Binder design against BH2124

The target is the BH2124 protein of Halalkalibacterium halodurans, possibly a single domain of it.

Target sequence: MRSIPCLTEPFYARLKIIQVHRRQISSKDSLVQVIELDMRKLRFRSDLKFPVSSNVVYALYAELLDCEFEFVGTIVKSIFLQKRAGFEYQLNYLEGVRTKKPSAGALLSAIAFLEALGHEEGQLNAKANNL

The site is mostly loop. On the target, the stretch from H21 to D29 presents the positive side chains of R23 and K28, with hydrophobic I25 between them. A second loop runs from D47 to P51, and nearby strands contribute I17, V20, S30, V56 and F87.

The starting design is a 94-residue minibinder: DFETATVRRNRRRRILTVILDNGTVLRFRQDGDDGTLISSTDDKFNGAIILSVSVDDDGEMTIVIAYEEPDSDDDDDIPVVLVIEVIKVIDEDD

A model of the two together, with the target as the first chain:
Amino acid sequence: MRSIPCLTEPFYARLKIIQVHRRQISSKDSLVQVIELDMRKLRFRSDLKFPVSSNVVYALYAELLDCEFEFVGTIVKSIFLQKRAGFEYQLNYLEGVRTKKPSAGALLSAIAFLEALGHEEGQLNAKANNL
Amino acid sequence: DFETATVRRNRRRRILTVILDNGTVLRFRQDGDDGTLISSTDDKFNGAIILSVSVDDDGEMTIVIAYEEPDSDDDDDIPVVLVIEVIKVIDEDD
Repeated sequence: MRSIPCLTEPFYARLKIIQVHRRQISSKDSLVQVIELDMRKLRFRSDLKFPVSSNVVYALYAELLDCEFEFVGTIVKSIFLQKRAGFEYQLNYLEGVRTKKPSAGALLSAIAFLEALGHEEGQLNAKANNL
Repeated sequence: DFETATVRRNRRRRILTVILDNGTVLRFRQDGDDGTLISSTDDKFNGAIILSVSVDDDGEMTIVIAYEEPDSDDDDDIPVVLVIEVIKVIDEDD
């Protein structure tokens, strides 16, 4: 399993709050921009100031290659991007990457796709960040 | 951002009165899972919208709202998601 797929072209996903403390909730989706992800965490950007707390659990939904991925976790870090008037967050997964589809084959194919994208785009993204 | 609150809920009129611990009072007209602000005693919440109103099996309510908070260094507003943990719900059906 490859360690970090880095993306040179961010993709959009839908973020919602699903739990506060031990209370299950279902907030409206917010459109966010995923900029980096791997099998244990992702980074995303948003104009919204989200709570950073281990007590607030998020679900991030992304549709790639006709598969819907669900990333369930907590935000552990936020950075205000003053020149972009927005925020960058790190979401750490609680239980790893899931798909809403029950097929293990679809999950494996989508993970392989993400790892291939991350391998190529990670090299390009790393060069851009060093400029 | 977190706040705690007491809520007075009128289901017939579809009004939620949210009383934050700091004394701020927000009133929403609820339309299903959506809601629009009727009034606020603090102008910073003008234009607030409900993102979620959830009541668990124990009757515990959690409200998530979004509002725009003025940046202290300029006029640009920063959209903020506020989680309101409701510690008491008072039903006002009559």

All structures and outcomes here come from prediction, with no affinity measured. Each mutant is made from the current lead, initially the starting design, and compared with it. Swaps always refer to binder residues.

With E60R+M61Y+T62D, the binder is predicted to bind the target less readily. In the lead, E60 forms a salt bridge with target R23, the M61 backbone hydrogen-bonds to that arginine, and T62 does too while packing against target V20 and I25. The mutant has no reliable pose and is dropped. Placing arginine against arginine and a charge beside hydrophobic residues could both contribute.

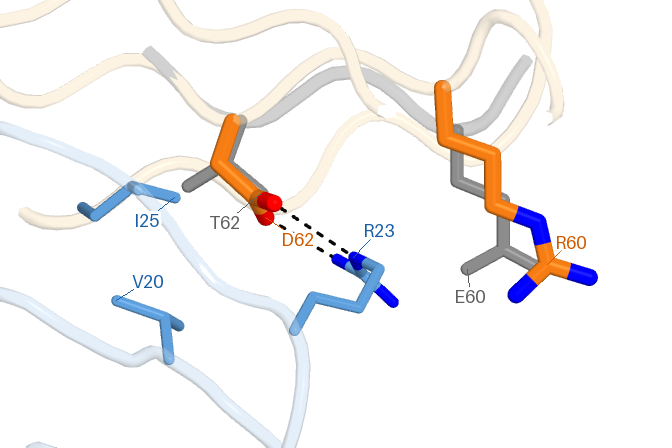
T62D and E60R near target V20, R23 and I25, with old side chains in gray, new ones in orange and target residues in blue. Dashes in these pictures mark polar contacts in a single prediction; the discussion ignores those that don't recur across predictions.

The L51Q+D56W+V83W mutant shows reduced predicted binding. Binder L51 pairs its backbone with target K28, D56 grazes target R23, and V83 rests against target V20. The model cannot place the mutant with confidence. Tryptophan may be too bulky for the space V83 fills, though the other swaps could share the blame.

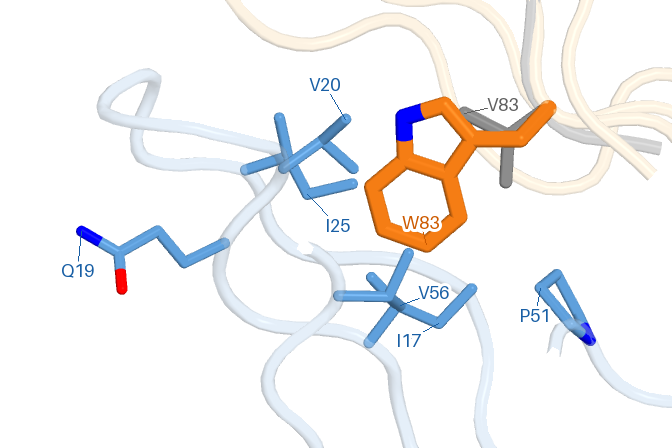
V83W laid onto the earlier design's pose, among target I17, Q19, V20, I25, P51 and V56.

The consequence of D34Q is weaker predicted binding. D34 forms a salt bridge with target K28, and neutral glutamine leaves the complex without a dependable pose. Since this is the only swap, it suggests that a negative charge beside the lysine helps hold the binder.

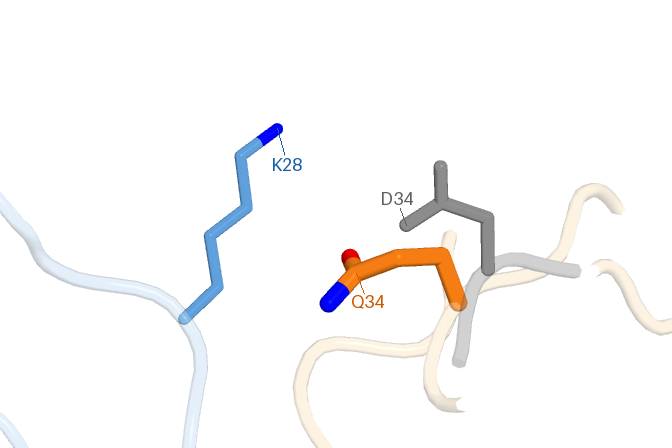
D34Q beside target K28.

Once F2V+M61L+V86L is made, the modelled interaction is undermined, and no convincing pose remains. F2 lies against target S53 and V56, while M61 and V86 reach target R23 through their backbones. Leucine can offer those same backbone bonds, so losing the aromatic ring is a plausible, though unproven, cause.

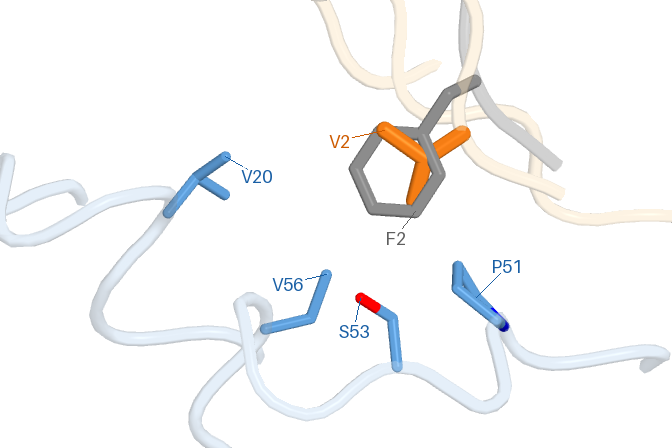
F2V near target V20, P51, S53 and V56.

Predicted affinity following D33N is about the same. Neither residue keeps a steady contact with the target from this loop, so removing a charge here seems to matter little, unlike at neighbouring D34. The lead stays unchanged.

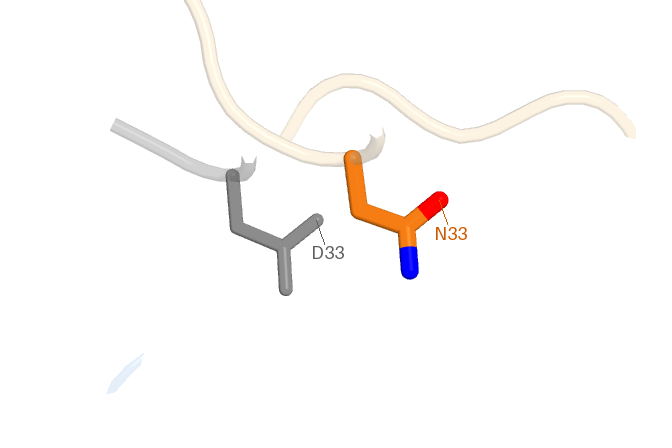
D33N, with no target residue close enough to draw.

With L51K+S54N+V81I, the binder is expected to bind much as before. K51 retains the backbone bond to target K28. N54 still packs against target I25 and adds a hydrogen bond to the backbone of target S26. I81 keeps the backbone bond to target K49 and the packing on target F50 and P51, but loses target L48. The preserved backbone pairing may explain the tolerance, and the swaps are not kept.

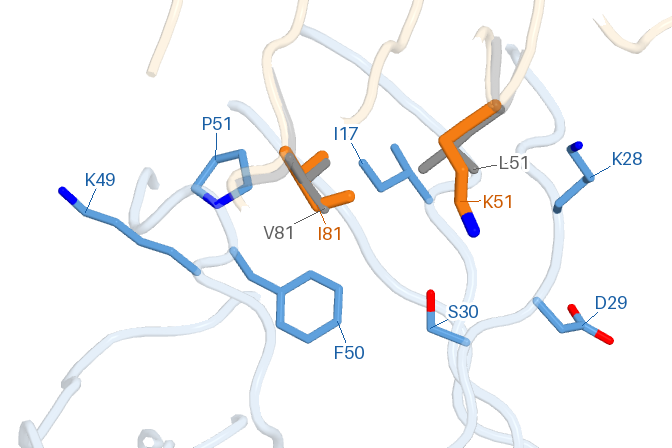
V81I and L51K with target I17, K28, D29, S30, K49, F50 and P51.

The S52G mutant shows improved predicted binding. Serine packs against target S27, whereas glycine only brushes target I25, S26 and S27. Elsewhere, S54 gains a hydrogen bond to the backbone of target Q24 and V64 meets target I17, while M61 and V86 lose their bonds to target R23. Removing the side chain may let the binder strand settle better against the loop. This becomes the current lead.

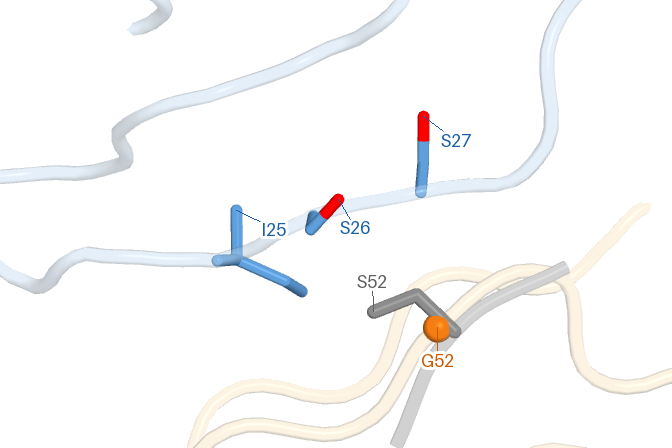
S52G alongside target I25, S26 and S27.

The consequence of S54Y+V81P is much weaker predicted binding, with no reliable pose. S54 bonds to the backbone of target Q24 and packs against target I25. V81 pairs its backbone with target K49 and lies against target F50 and P51. Proline lacks the amide hydrogen used in strand pairing, and tyrosine may crowd the loop, so either could be responsible.

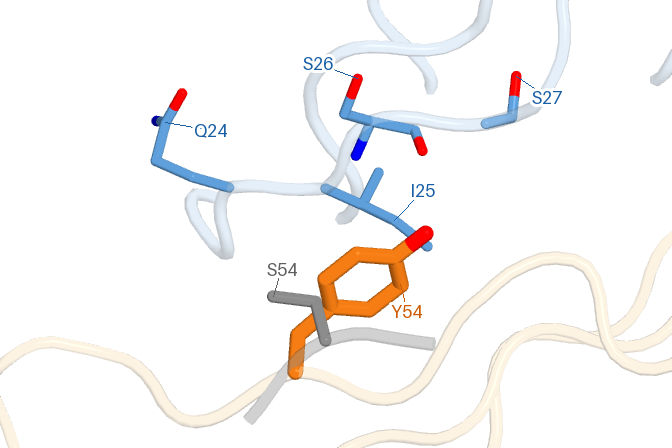
S54Y laid onto the earlier design's pose, beside target Q24, I25, S26 and S27.

Once V80T is made, the modelled interaction is severely undermined. V80 packs against target K49, and the mutant cannot be placed confidently. Threonine has nearly the same shape, with a hydroxyl replacing a methyl, and the contacts do not explain so large an effect.

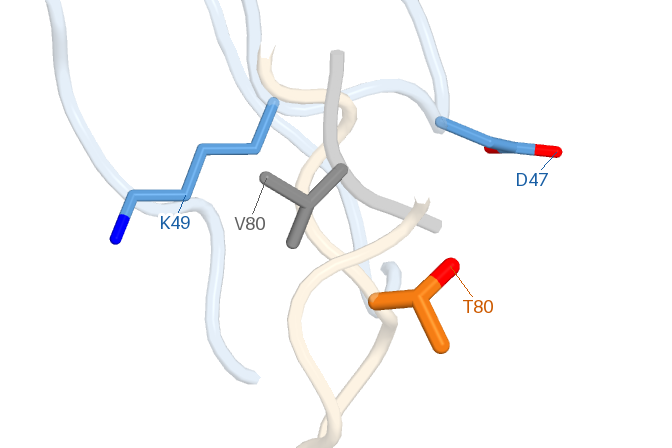
V80T laid onto the earlier design's pose, near target D47 and K49.

Predicted affinity following L20F+E68I+S72A increases. None of these positions touches the target steadily, before or after. An effect on the binder's own fold is possible, but the interface offers no explanation. All three swaps pass into the current lead.

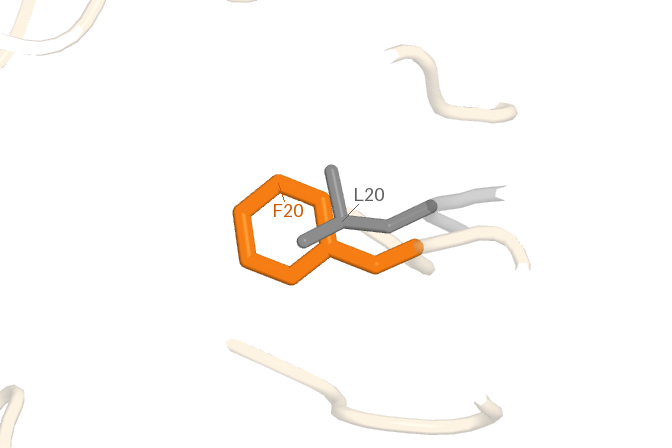
L20F, with no target residue within drawing range.

With T62F+A72D+V80S, the binder is predicted to bind far less readily, and its pose becomes uncertain. T62 packs against target V20 and hydrogen-bonds to target R23, V80 rests on target K49, and A72 has no steady contact. Phenylalanine adds bulk and removes a hydroxyl, while serine offers less packing surface. Their effects cannot be separated.

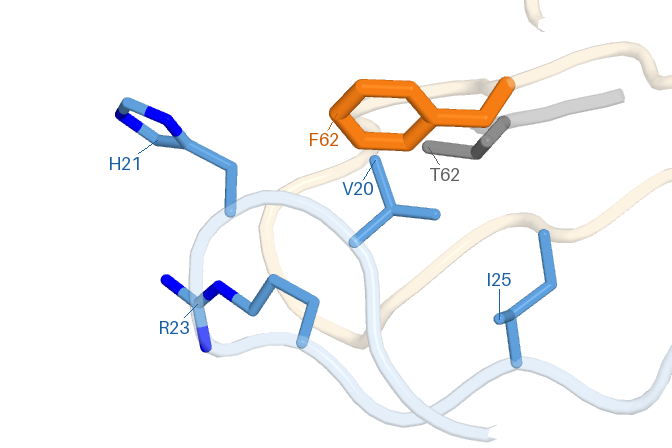
T62F among target V20, H21, R23 and I25.

The D56E+V64E+P79T mutant shows greatly reduced predicted binding and no trustworthy pose. In the lead, D56 forms a salt bridge with target R23, and V64 packs against target I17. P79 lies against target D47 and L48 and pairs its backbone with target K49. D56E preserves the charge, so the likelier culprits are a glutamate against isoleucine and the loss of proline's rigid ring.

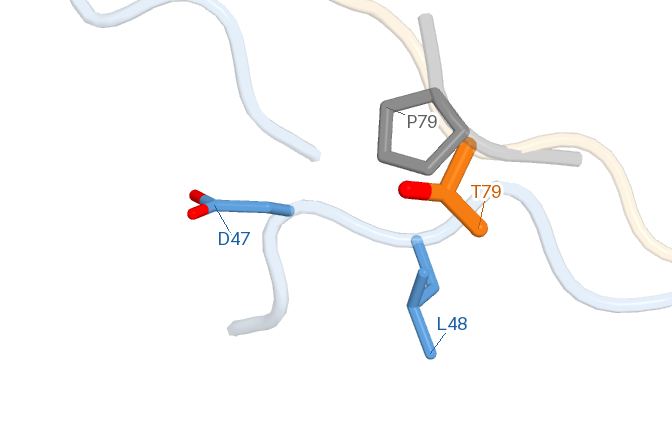
P79T laid onto the earlier design's pose, next to target D47 and L48.

The consequence of E60N+T62N+E85N is much weaker predicted binding. The swaps replace the E60 salt bridge to target R23, the T62 contacts with target R23 and V20, and the E85 hydrogen bond and packing with target H21. The model finds no firm placement. Lost charge near the arginine may contribute, but no swap is tested alone.

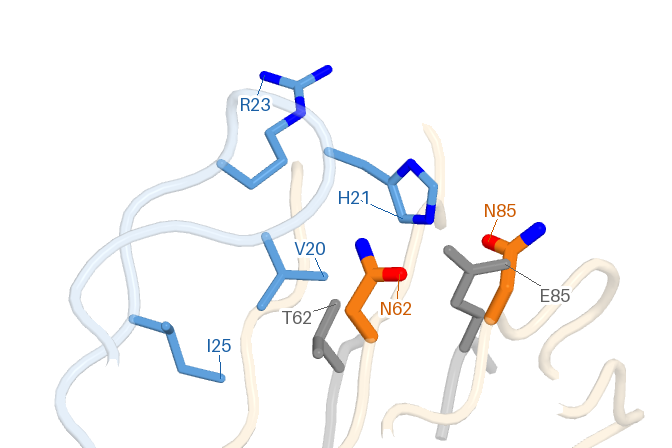
T62N and E85N near target V20, H21, R23 and I25.

Once L51W is made, the modelled interaction is strengthened. Tryptophan keeps leucine's backbone bond and packing with target K28, and also reaches target S30, L48 and F50. Elsewhere, D1 meets target P51 and D76 meets target A85, while V81 loses target L48. The broad ring probably helps by spanning both target loops, which neither leucine nor lysine does here. This is now the current lead.

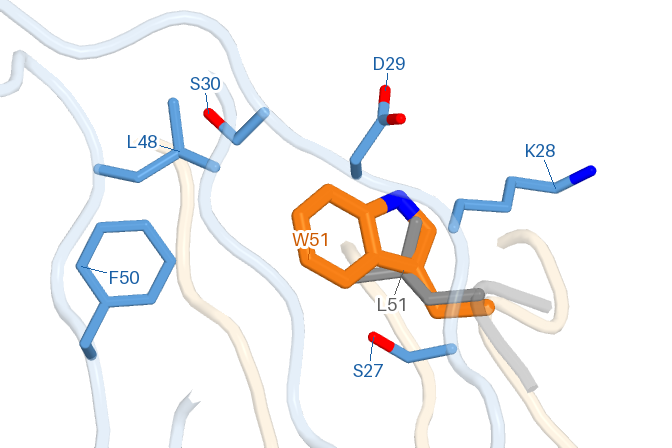
L51W with target S27, K28, D29, S30, L48 and F50.

Predicted affinity following I49E+V64I increases. I49 has no steady contact, but glutamate forms a salt bridge with target K28, joining D34. The larger I64 keeps target I17 and adds target I25. Both changes suit their surroundings, and either could account for the gain, which comes despite W51 losing target F50 and D76 losing target A85. The pair is carried forward.

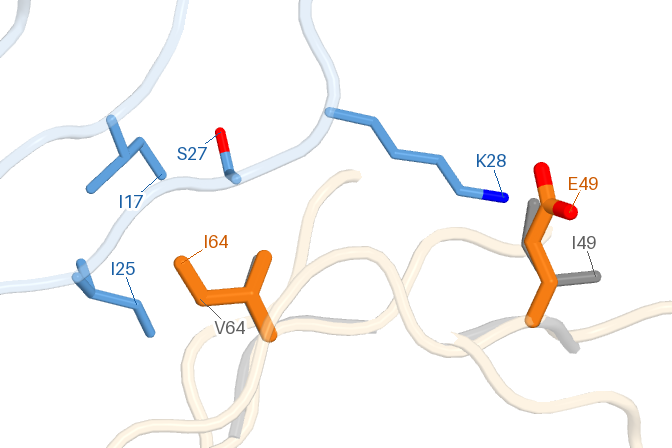
V64I and I49E near target I17, I25, S27 and K28.

With D34Q+W51L+V53A, the binder is expected to bind far less readily, although it keeps a pose. Q34 touches target K28 without a salt bridge. L51 retains its contacts with that lysine but gives up target S30 and L48. Position 53 only grazes target I25 either way. The result agrees with the earlier single swaps at 34 and 51, and the lead stands.

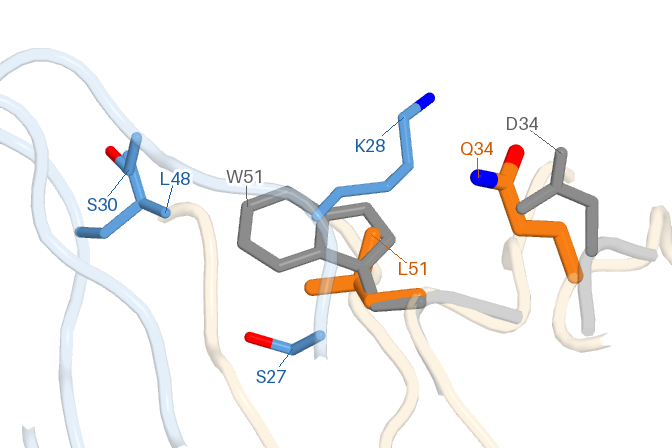
W51L and D34Q with target S27, K28, S30 and L48.

The E3P+V80T+E85S mutant shows improved predicted binding. Position 3 has no steady contact either way, and T80 packs against target K49 as valine does. S85 gives up the hydrogen bond to target H21, which F2 now packs against, and T62 loses its bond to target R23. Proline might steady the loop carrying F2, but the contacts do not settle the cause. V80T, very harmful alone in an earlier lead, is tolerated in this setting. All three swaps are kept.

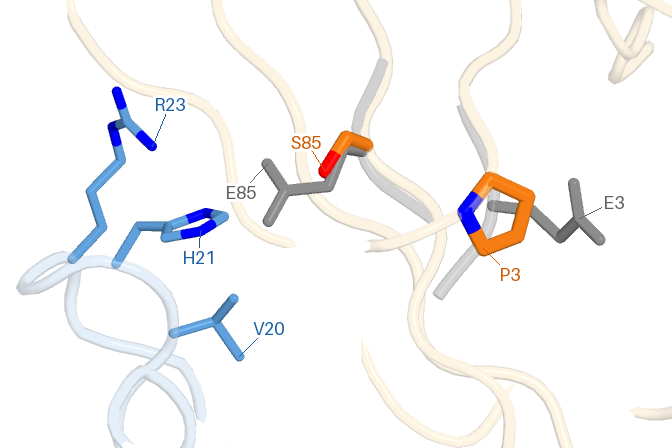
E85S and E3P near target V20, H21 and R23.

This last mutant is the best design overall, with a confidently modelled interface and far better predicted binding than the start. It carries E3P+L20F+I49E+L51W+S52G+V64I+E68I+S72A+V80T+E85S.

Final sequence: DFPTATVRRNRRRRILTVIFDNGTVLRFRQDGDDGTLISSTDDKFNGAEIWGVSVDDDGEMTIIIAYIEPDADDDDDIPTVLVISVIKVIDEDD

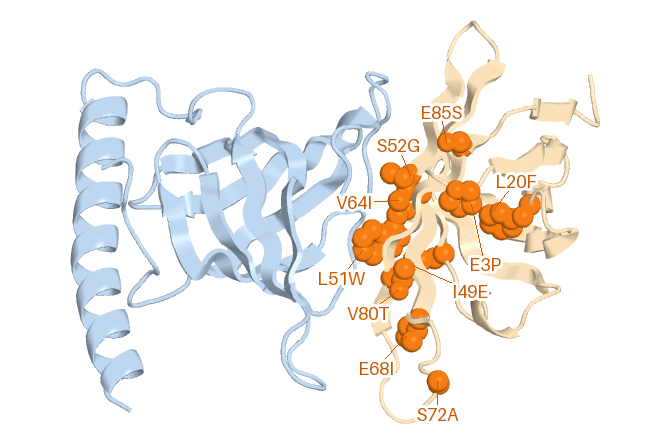
The final complex, with the target in pale blue, the binder in pale orange and side chains that differ from the start as orange spheres.

The predictions favor a binder that pairs its backbone with both target loops, through position 51 to target K28 and positions 79 and 81 to target K49. Acidic side chains meet the target's positive charges: D34 and E49 at target K28, D56 and E60 at target R23, and D76 at target R84. Of these, only D34 is tested alone. Single swaps also support a large aromatic residue at binder position 51 and glycine at 52.

Around these anchors, the favored design packs compact side chains, T62, I64 and V83, against the patch formed by target I17, V20 and I25, with F2 covering target H21, S53 and V56. The predictions argue against neutralizing D34 or returning W51 to leucine. Less certainly, since the swaps come in groups, they disfavor losing the charge at binder position 60, bulk at 54, 62 or 83, charge at 62 or 64, and proline at 81. The effect of threonine at 80 appears to depend on the rest of the binder.